# Fitting a Minibinder to the Arabinose Operon Regulatory Protein

How do you grip a surface that mixes strand backbone, aromatic rings and charged side chains? Backbone needs hydrogen-bond partners, rings favor nonpolar company, and charges are costly to take out of water. That was the problem the arabinose operon regulatory protein of Pseudomonadota posed for a 76-residue minibinder. No experiments stand behind these structures or binding outcomes; all were computed.

Our target was: MFPPGEIHHYGRHPDASEWYHQWVYFRPRAYWQEWLTWPTIFAQTGFFRPDEARQPHFSELFGQIISAGQGEGRYSELLAINLLEQLLLRRMAVINESLHPPMDSRVRDACQYISDHLADSHFDIASVAQHVCLSPSRLSHLFRQQLGISVLSWREDQRISQAKLLLSTTRMPIATVGRNVGFDDQLYFSRVFKKCTGASPSEFRAGCE

The starting binder was: LLHRRLNKSLIKEGLREFFKKEGISVSEKELEEIVESFYEALSPILKRVVGKKPEEVTVEETEKILEENNIYFLHK

Predicted structure:
Amino acid sequence: MFPPGEIHHYGRHPDASEWYHQWVYFRPRAYWQEWLTWPTIFAQTGFFRPDEARQPHFSELFGQIISAGQGEGRYSELLAINLLEQLLLRRMAVINESLHPPMDSRVRDACQYISDHLADSHFDIASVAQHVCLSPSRLSHLFRQQLGISVLSWREDQRISQAKLLLSTTRMPIATVGRNVGFDDQLYFSRVFKKCTGASPSEFRAGCE
Amino acid sequence: LLHRRLNKSLIKEGLREFFKKEGISVSEKELEEIVESFYEALSPILKRVVGKKPEEVTVEETEKILEENNIYFLHK
């Protein structure tokens, strides 16, 4: 492992007060290697150009690194190294967000609606789709695309998760647990529960004790 | 290109192609400013590490020097 190196600012005209072309060079910490993944001219020379929306933020952070690295205080170089690590982490967060965009708000809202109506025996996909202003076909596609399973399978998983909680934290009769999470038929509940968990509801409860 | 001696024109050609490939728009004036500033940043490192001027090393030698010394550059 190589120790952290010094940080230097190099600005050819225009000078640092204009901040057009700024360079830092450094010896990275060992655990930074995964974050040093950008287009380069030489193997270890990177060009960092954030999108226009993020550019003011990263420009300010870059200026703070340079300012700290030029300081004479006891901790100035350590501060510069710390700020450089922050820059690298924020860049990786941007890259990760671009590769793994946030969940569509309508899928998130669908999940909330399903959870709020978990025990509803009249539940159907059309009701969920209407709540989030999608067709049932579009909801089904988007939901599977982002969560990897169907709407109905996701709800079933949530029902079983809630049943496990009731079985482990209450003395509620097995039949009552099934009804509370939306199963009308105790035999069907037991079969689904065992399929999902590997144990019958009574076996599961016994194991918690 | 890797066996050629390092010079500002060579770096400029490499940077122009790089920016074109990445879809980054730069003017010729901007490109020259980037090249000049990089050359100024690189020179003292080469002098300190191997005691040479940029004109005394090839592109391949420069890459090896940076790799062997774990030195990274970052431009903003």

In the starting model, the binder's terminal strand, Tyr72 to Lys76, paired with target backbone along Gln22 to Phe26 and Gln44 to Phe48, while three helices covered neighboring side chains. Each candidate mutated the best design so far, and only improvements were carried forward.

## 1. S25D

With S25D, the binder was predicted to rank alongside the starting design. Neither serine nor aspartate held the target from this loop position. Elsewhere, binder Val59 left target Phe42 at no evident cost.

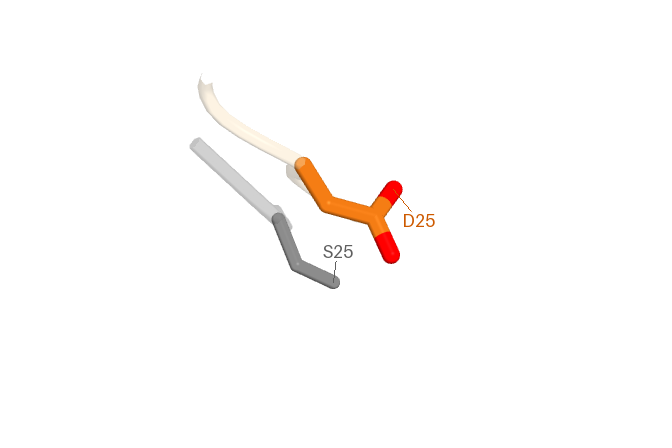
S25D, with no target residue near enough to draw; close-ups show old side chains gray, new ones orange and target residues blue. The close-ups each come from a single predicted structure, whose polar contacts are dashed; the discussion ignores those that don't recur across predictions.

## 2. I71V

I71V made predicted binding about the same. The smaller loop residue picked up target Phe2 and Tyr25 and preserved the backbone hydrogen bond to target Gln44. Either branched side chain apparently sufficed, so isoleucine stayed.

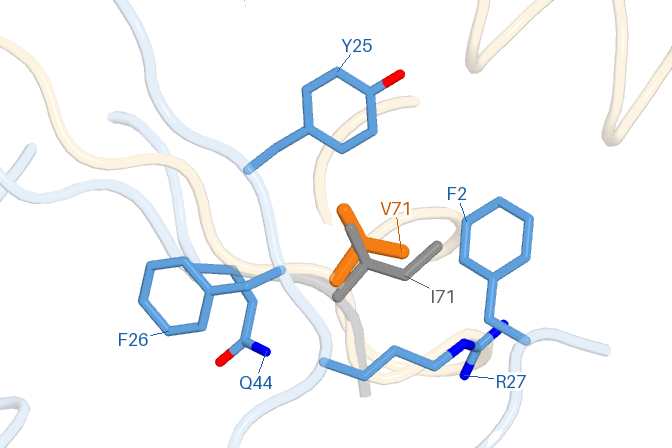
I71V among target Phe2, Tyr25 and Gln44.

## 3. I71D and F73E

For I71D with F73E, the computed binding outlook was negative. Binder Phe73 had rested against target Trp23, Tyr25 and Thr45, and both positions had made backbone hydrogen bonds. Now no reliable pose emerged. Burying carboxylates was plausibly costly, though we could not separate the mutations' effects.

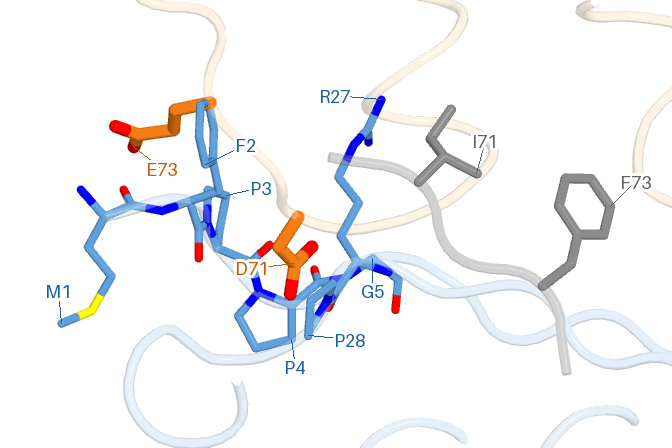
I71D and F73E overlaid on the earlier pose, near target Phe2, Arg27 and Pro28.

## 4. P44R

P44R appeared beneficial to predicted binding and was carried forward. In the second helix, proline had leaned on target Tyr10; arginine only grazed target His9, Tyr10 and Tyr25. Meanwhile, binder Glu22 gained a salt bridge and backbone hydrogen bond to target Arg49, so the benefit may have been indirect.

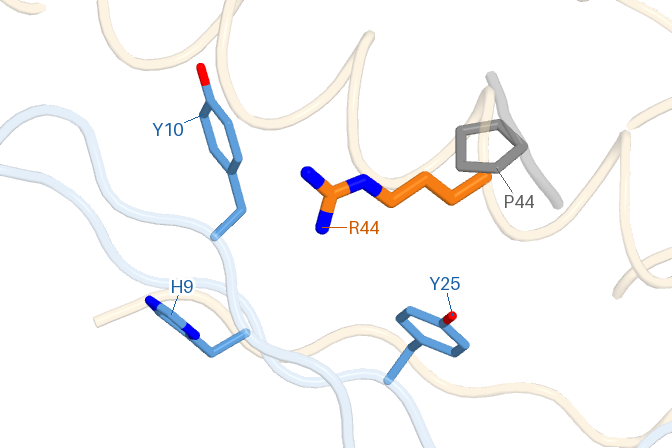
P44R beside target His9, Tyr10 and Tyr25.

## 5. R44A

With R44A, the binder was predicted to rank below the best design so far. Alanine restored packing against target Tyr10, but binder Glu22 lost its links to target Arg49. Alanine suits helices well, so simply removing proline probably did not explain arginine's advantage.

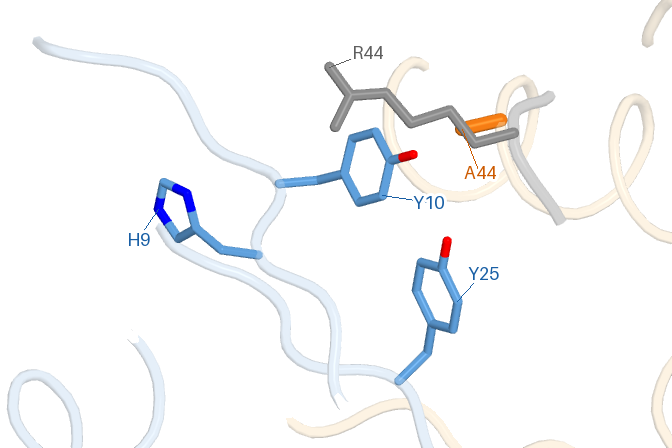
R44A beside target His9, Tyr10 and Tyr25.

## 6. E33D

E33D left modelled binding essentially unchanged. This second-helix glutamate had touched target Arg12 and His21. The shorter aspartate kept the latter but approached the like charge of target Glu18. New packing by binder Ala41 on target Tyr10 and Trp23 perhaps compensated.

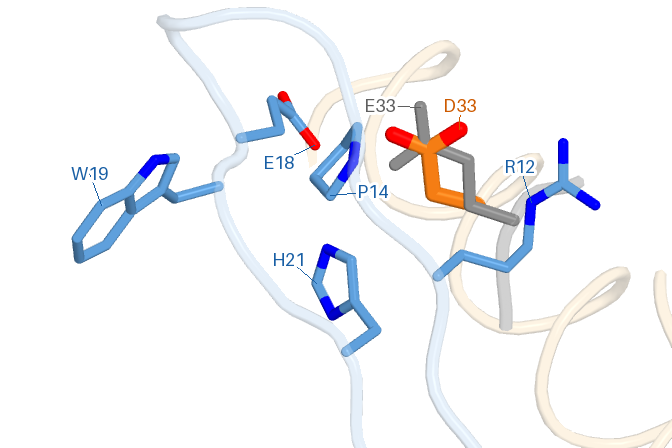
E33D near target Arg12, Glu18 and His21.

## 7. Y72V and H75K

For Y72V with H75K, the predicted outlook was strongly negative. On the binder's strand, Tyr72 had covered target Phe26, Pro28 and Leu36, while the histidine had met target His21, Trp23 and Phe47. The candidate could not be placed confidently. Losing ring surface was a likely cause, with neither mutation isolated.

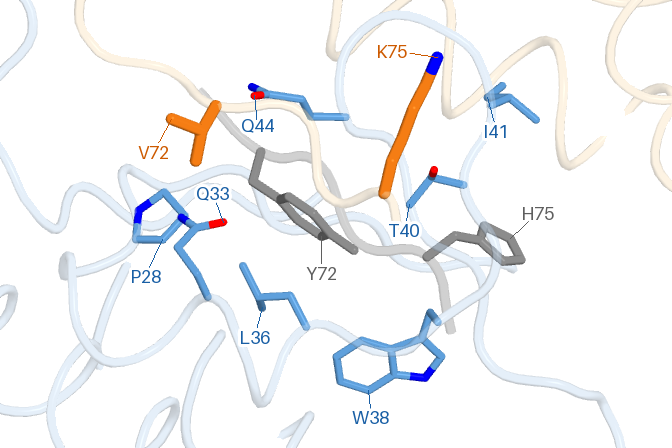
Y72V and H75K overlaid on the earlier pose, near target Pro28, Leu36 and Trp38.

## 8. I24A and N70L

Together, the loop mutations I24A and N70L appeared detrimental to modelled binding. Alanine gave up target Pro50. Leucine traded a hydrogen bond to target Pro28's backbone for packing on target Trp23, Tyr25 and Thr45 and backbone pairing with target Gly46. But the pose shifted, and binder Glu22 lost target Pro39 and Arg49, perhaps outweighing those gains.

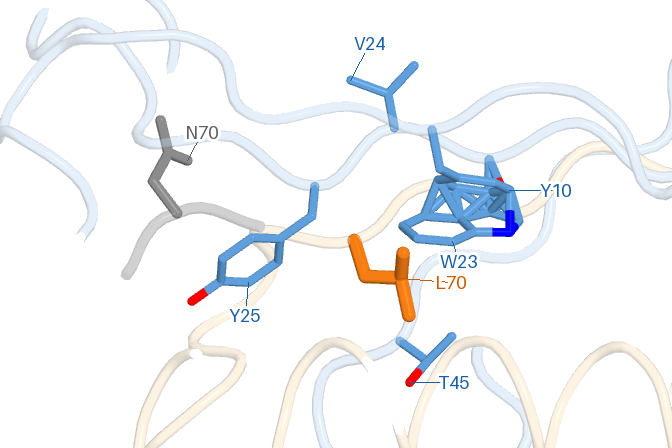
N70L near target Trp23, Tyr25 and Thr45, with the old binder overlaid on the new pose.

## 9. E33I

With E33I, the binder fell far below the best design so far in predicted rank. Glutamate had lain against target Arg12 and His21; isoleucine yielded no dependable pose. Since aspartate had been tolerated, this position seemed to need polarity or negative charge more than length.

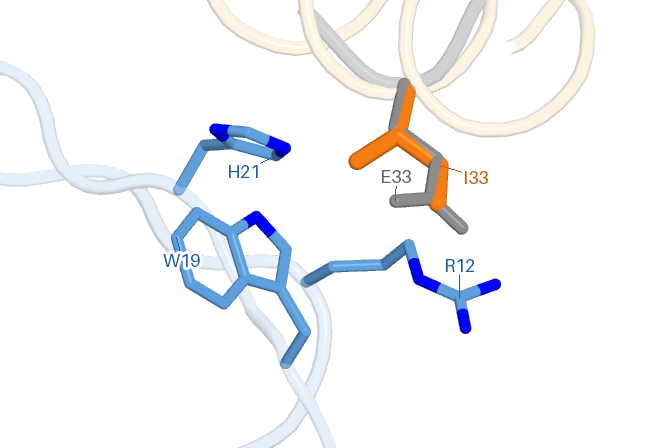
E33I overlaid on the earlier pose, near target Arg12, Trp19 and His21.

## 10. L42Y

L42Y made predicted binding stronger and was kept. Leucine had made no lasting target contact from the second helix. Tyrosine reached target Phe42 and hydrogen-bonded to target Thr45, suggesting a good match for a ring with a polar tip. Binder Phe38 also gained target Ile41 and Phe47, although binder Ser37 lost its hydrogen bond to target Trp23.

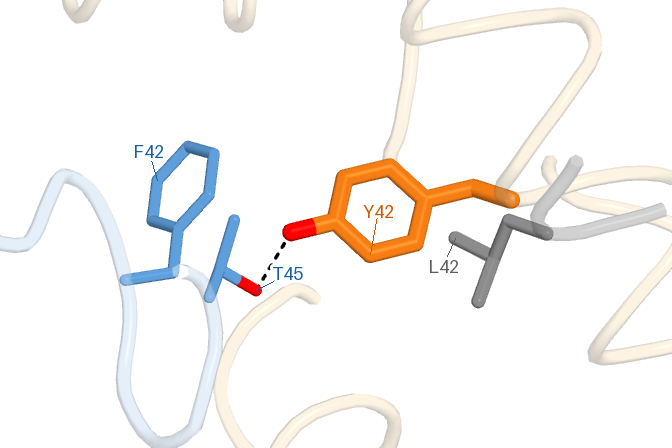
L42Y beside target Phe42 and Thr45.

## 11. Y42H

For Y42H, the computed outlook was sharply negative. Tyrosine's fit against target Phe42 and Thr45 gave way to an uncertain pose. Histidine is shorter and more polar, so it may have supplied neither tyrosine's reach nor leucine's nonpolar bulk.

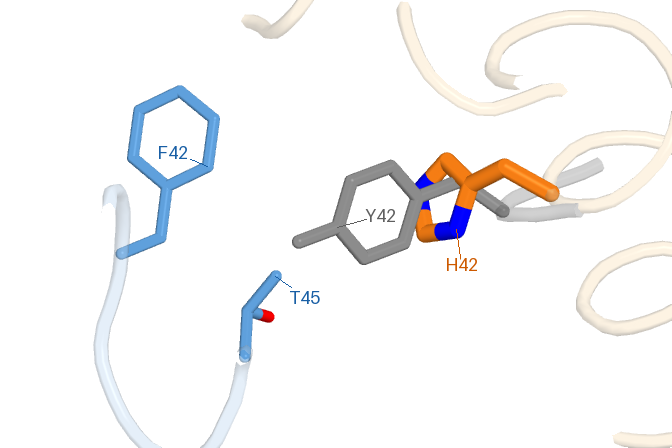
Y42H overlaid on the earlier pose, beside target Phe42 and Thr45.

## 12. Y72E

Y72E appeared severely detrimental to predicted binding. The strand's tyrosine had nestled among target Phe26, Pro28, Leu36 and Trp38, and glutamate left no trustworthy pose. That nonpolar pocket presumably offered a carboxylate little in return for its lost water.

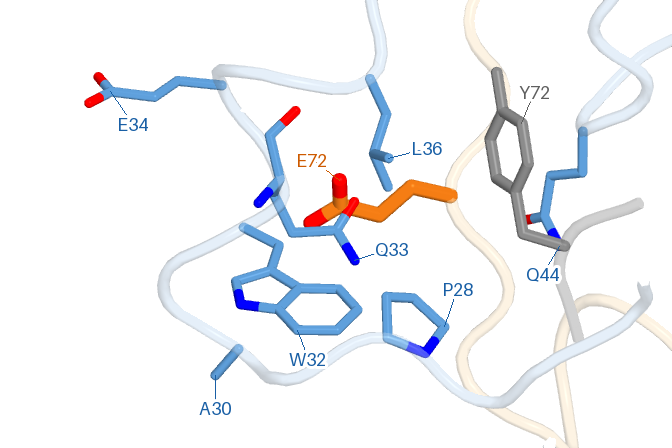
Y72E overlaid on the earlier pose, near target Pro28, Leu36 and Gln44.

## 13. R48D

With R48D, the binder was expected to rank far below the best design so far. This second-helix arginine had only brushed target His8 and Tyr25, which hardly explained why aspartate gave no settled pose. Its salt bridge to target Glu6 in the starting model suggested charge repulsion as one possibility.

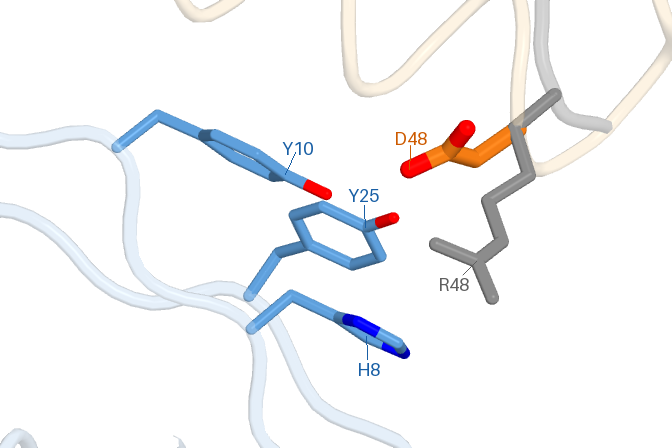
R48D overlaid on the earlier pose, near target His8, Tyr10 and Tyr25.

## 14. F73K

F73K made predicted binding much weaker. Phenylalanine had pressed against target Trp23 and Thr45 from the paired strand; with lysine, no convincing complex was found. Both charges had now fared poorly here, glutamate as part of a pair, suggesting a preference for nonpolar side chains.

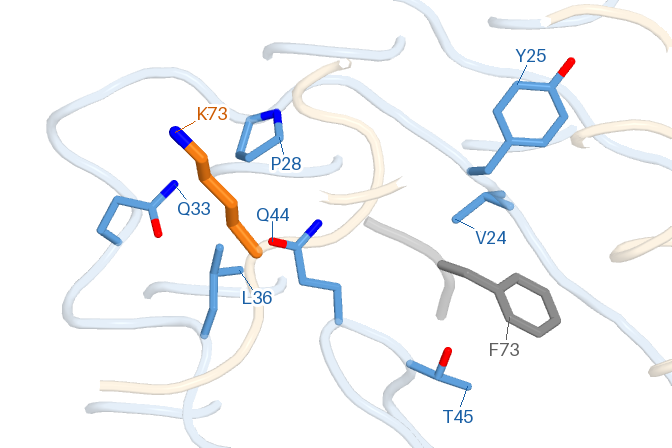
F73K overlaid on the earlier pose, near target Tyr25, Gln44 and Thr45.

## 15. F18E

For F18E, the modelled outlook was strongly negative. From the first helix, phenylalanine had spanned target Pro39, Thr40, Ile41 and Phe47. Glutamate kept the proline and threonine but lost the more hydrophobic partners, which probably accounted for much of the drop.

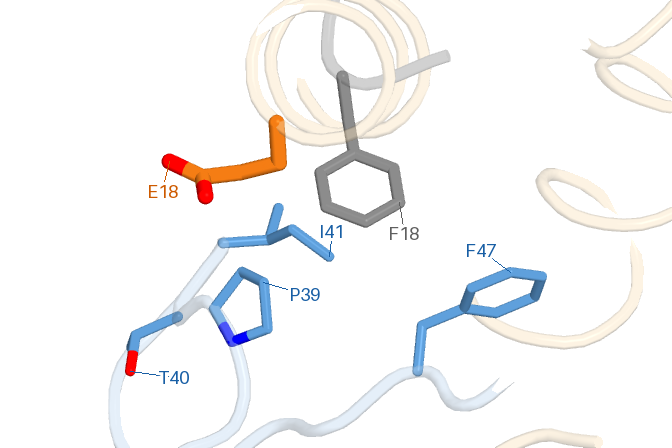
F18E beside target Pro39, Thr40, Ile41 and Phe47.

## 16. K76T

K76T appeared inconsequential for predicted binding, so lysine stayed. At the strand's end, threonine lost target Ser59 but added hydrogen bonds to target Gln22 and Arg49. Backbone pairing with target Gln22 and packing on target Phe62 survived, and perhaps mattered more than charge.

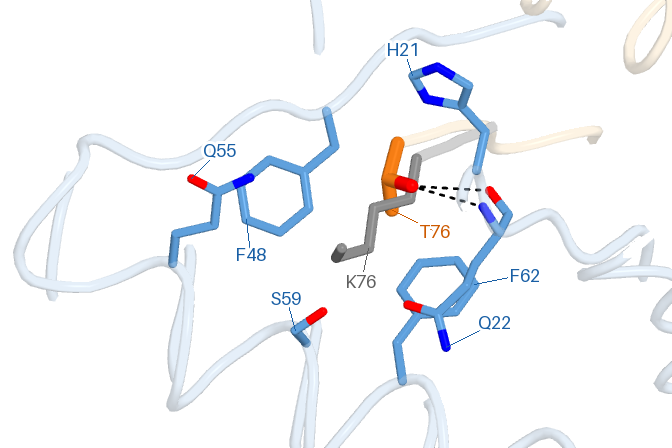
K76T near target Gln22, Ser59 and Phe62.

## 17. L10T and F73M

With L10T and F73M, the binder was predicted to rank above the best design so far, and both were kept. In the first helix, threonine skimmed target Phe42, where leucine had made no steady contact. Flexible, nonpolar methionine preserved the strand pairing and packing on target Thr45, exchanging target Trp23 for Tyr25. Neither mutation could take the credit alone.

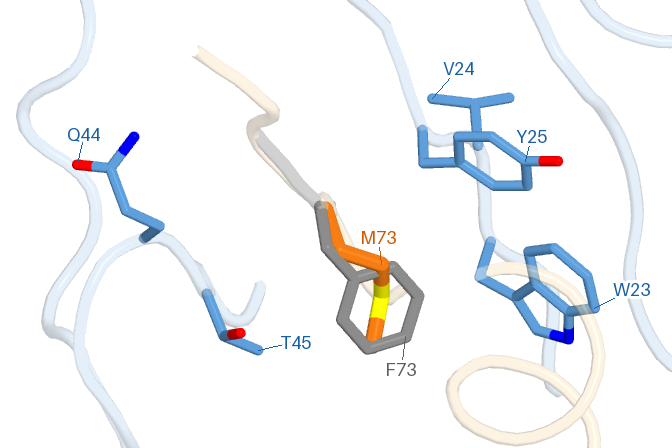
F73M among target Trp23, Tyr25 and Thr45.

## What this target wanted

The best design overall carried L10T, L42Y, P44R and F73M, and ranked far above the start in predicted binding.

Its sequence was: LLHRRLNKSTIKEGLREFFKKEGISVSEKELEEIVESFYEAYSRILKRVVGKKPEEVTVEETEKILEENNIYMLHK

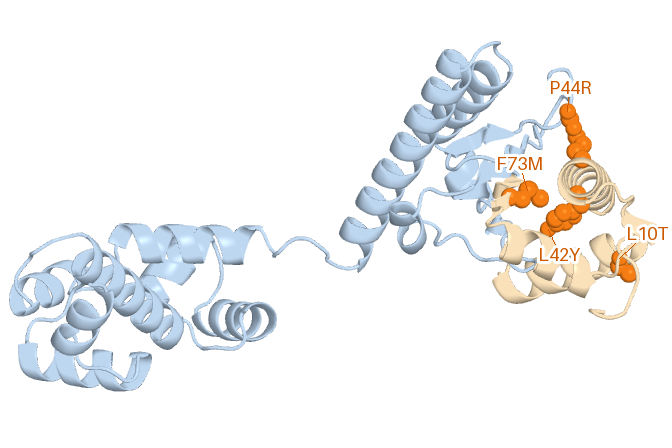
The final complex, with target pale blue, binder pale orange and side chains differing from the start as orange spheres.

So what did the predictions favor? First, a paired binder strand with substantial nonpolar surface: tyrosine at 72, and phenylalanine or, alongside Thr10, methionine at 73. Binder Leu74 and His75 continued the pairing, though neither was tested alone.

Second, they favored aromatic side chains reaching from the helices, with binder Phe18 covering target Ile41 and Phe47, and binder Tyr42 meeting target Phe42 and Thr45. Around these, they preferred an acidic residue at binder position 33 and arginines at 44 and 48, the latter pairing with target Glu6 in the final model. Binder positions 25, 71 and 76 tolerated aspartate, valine and threonine, respectively.

Finally, the predictions argued against the charged replacements tried at binder positions 18, 72 and 73, and against isoleucine at 33, histidine at 42 and charge reversal at 48. They favored nonpolar cover over the target's hydrophobic patches, with charges kept near polar partners.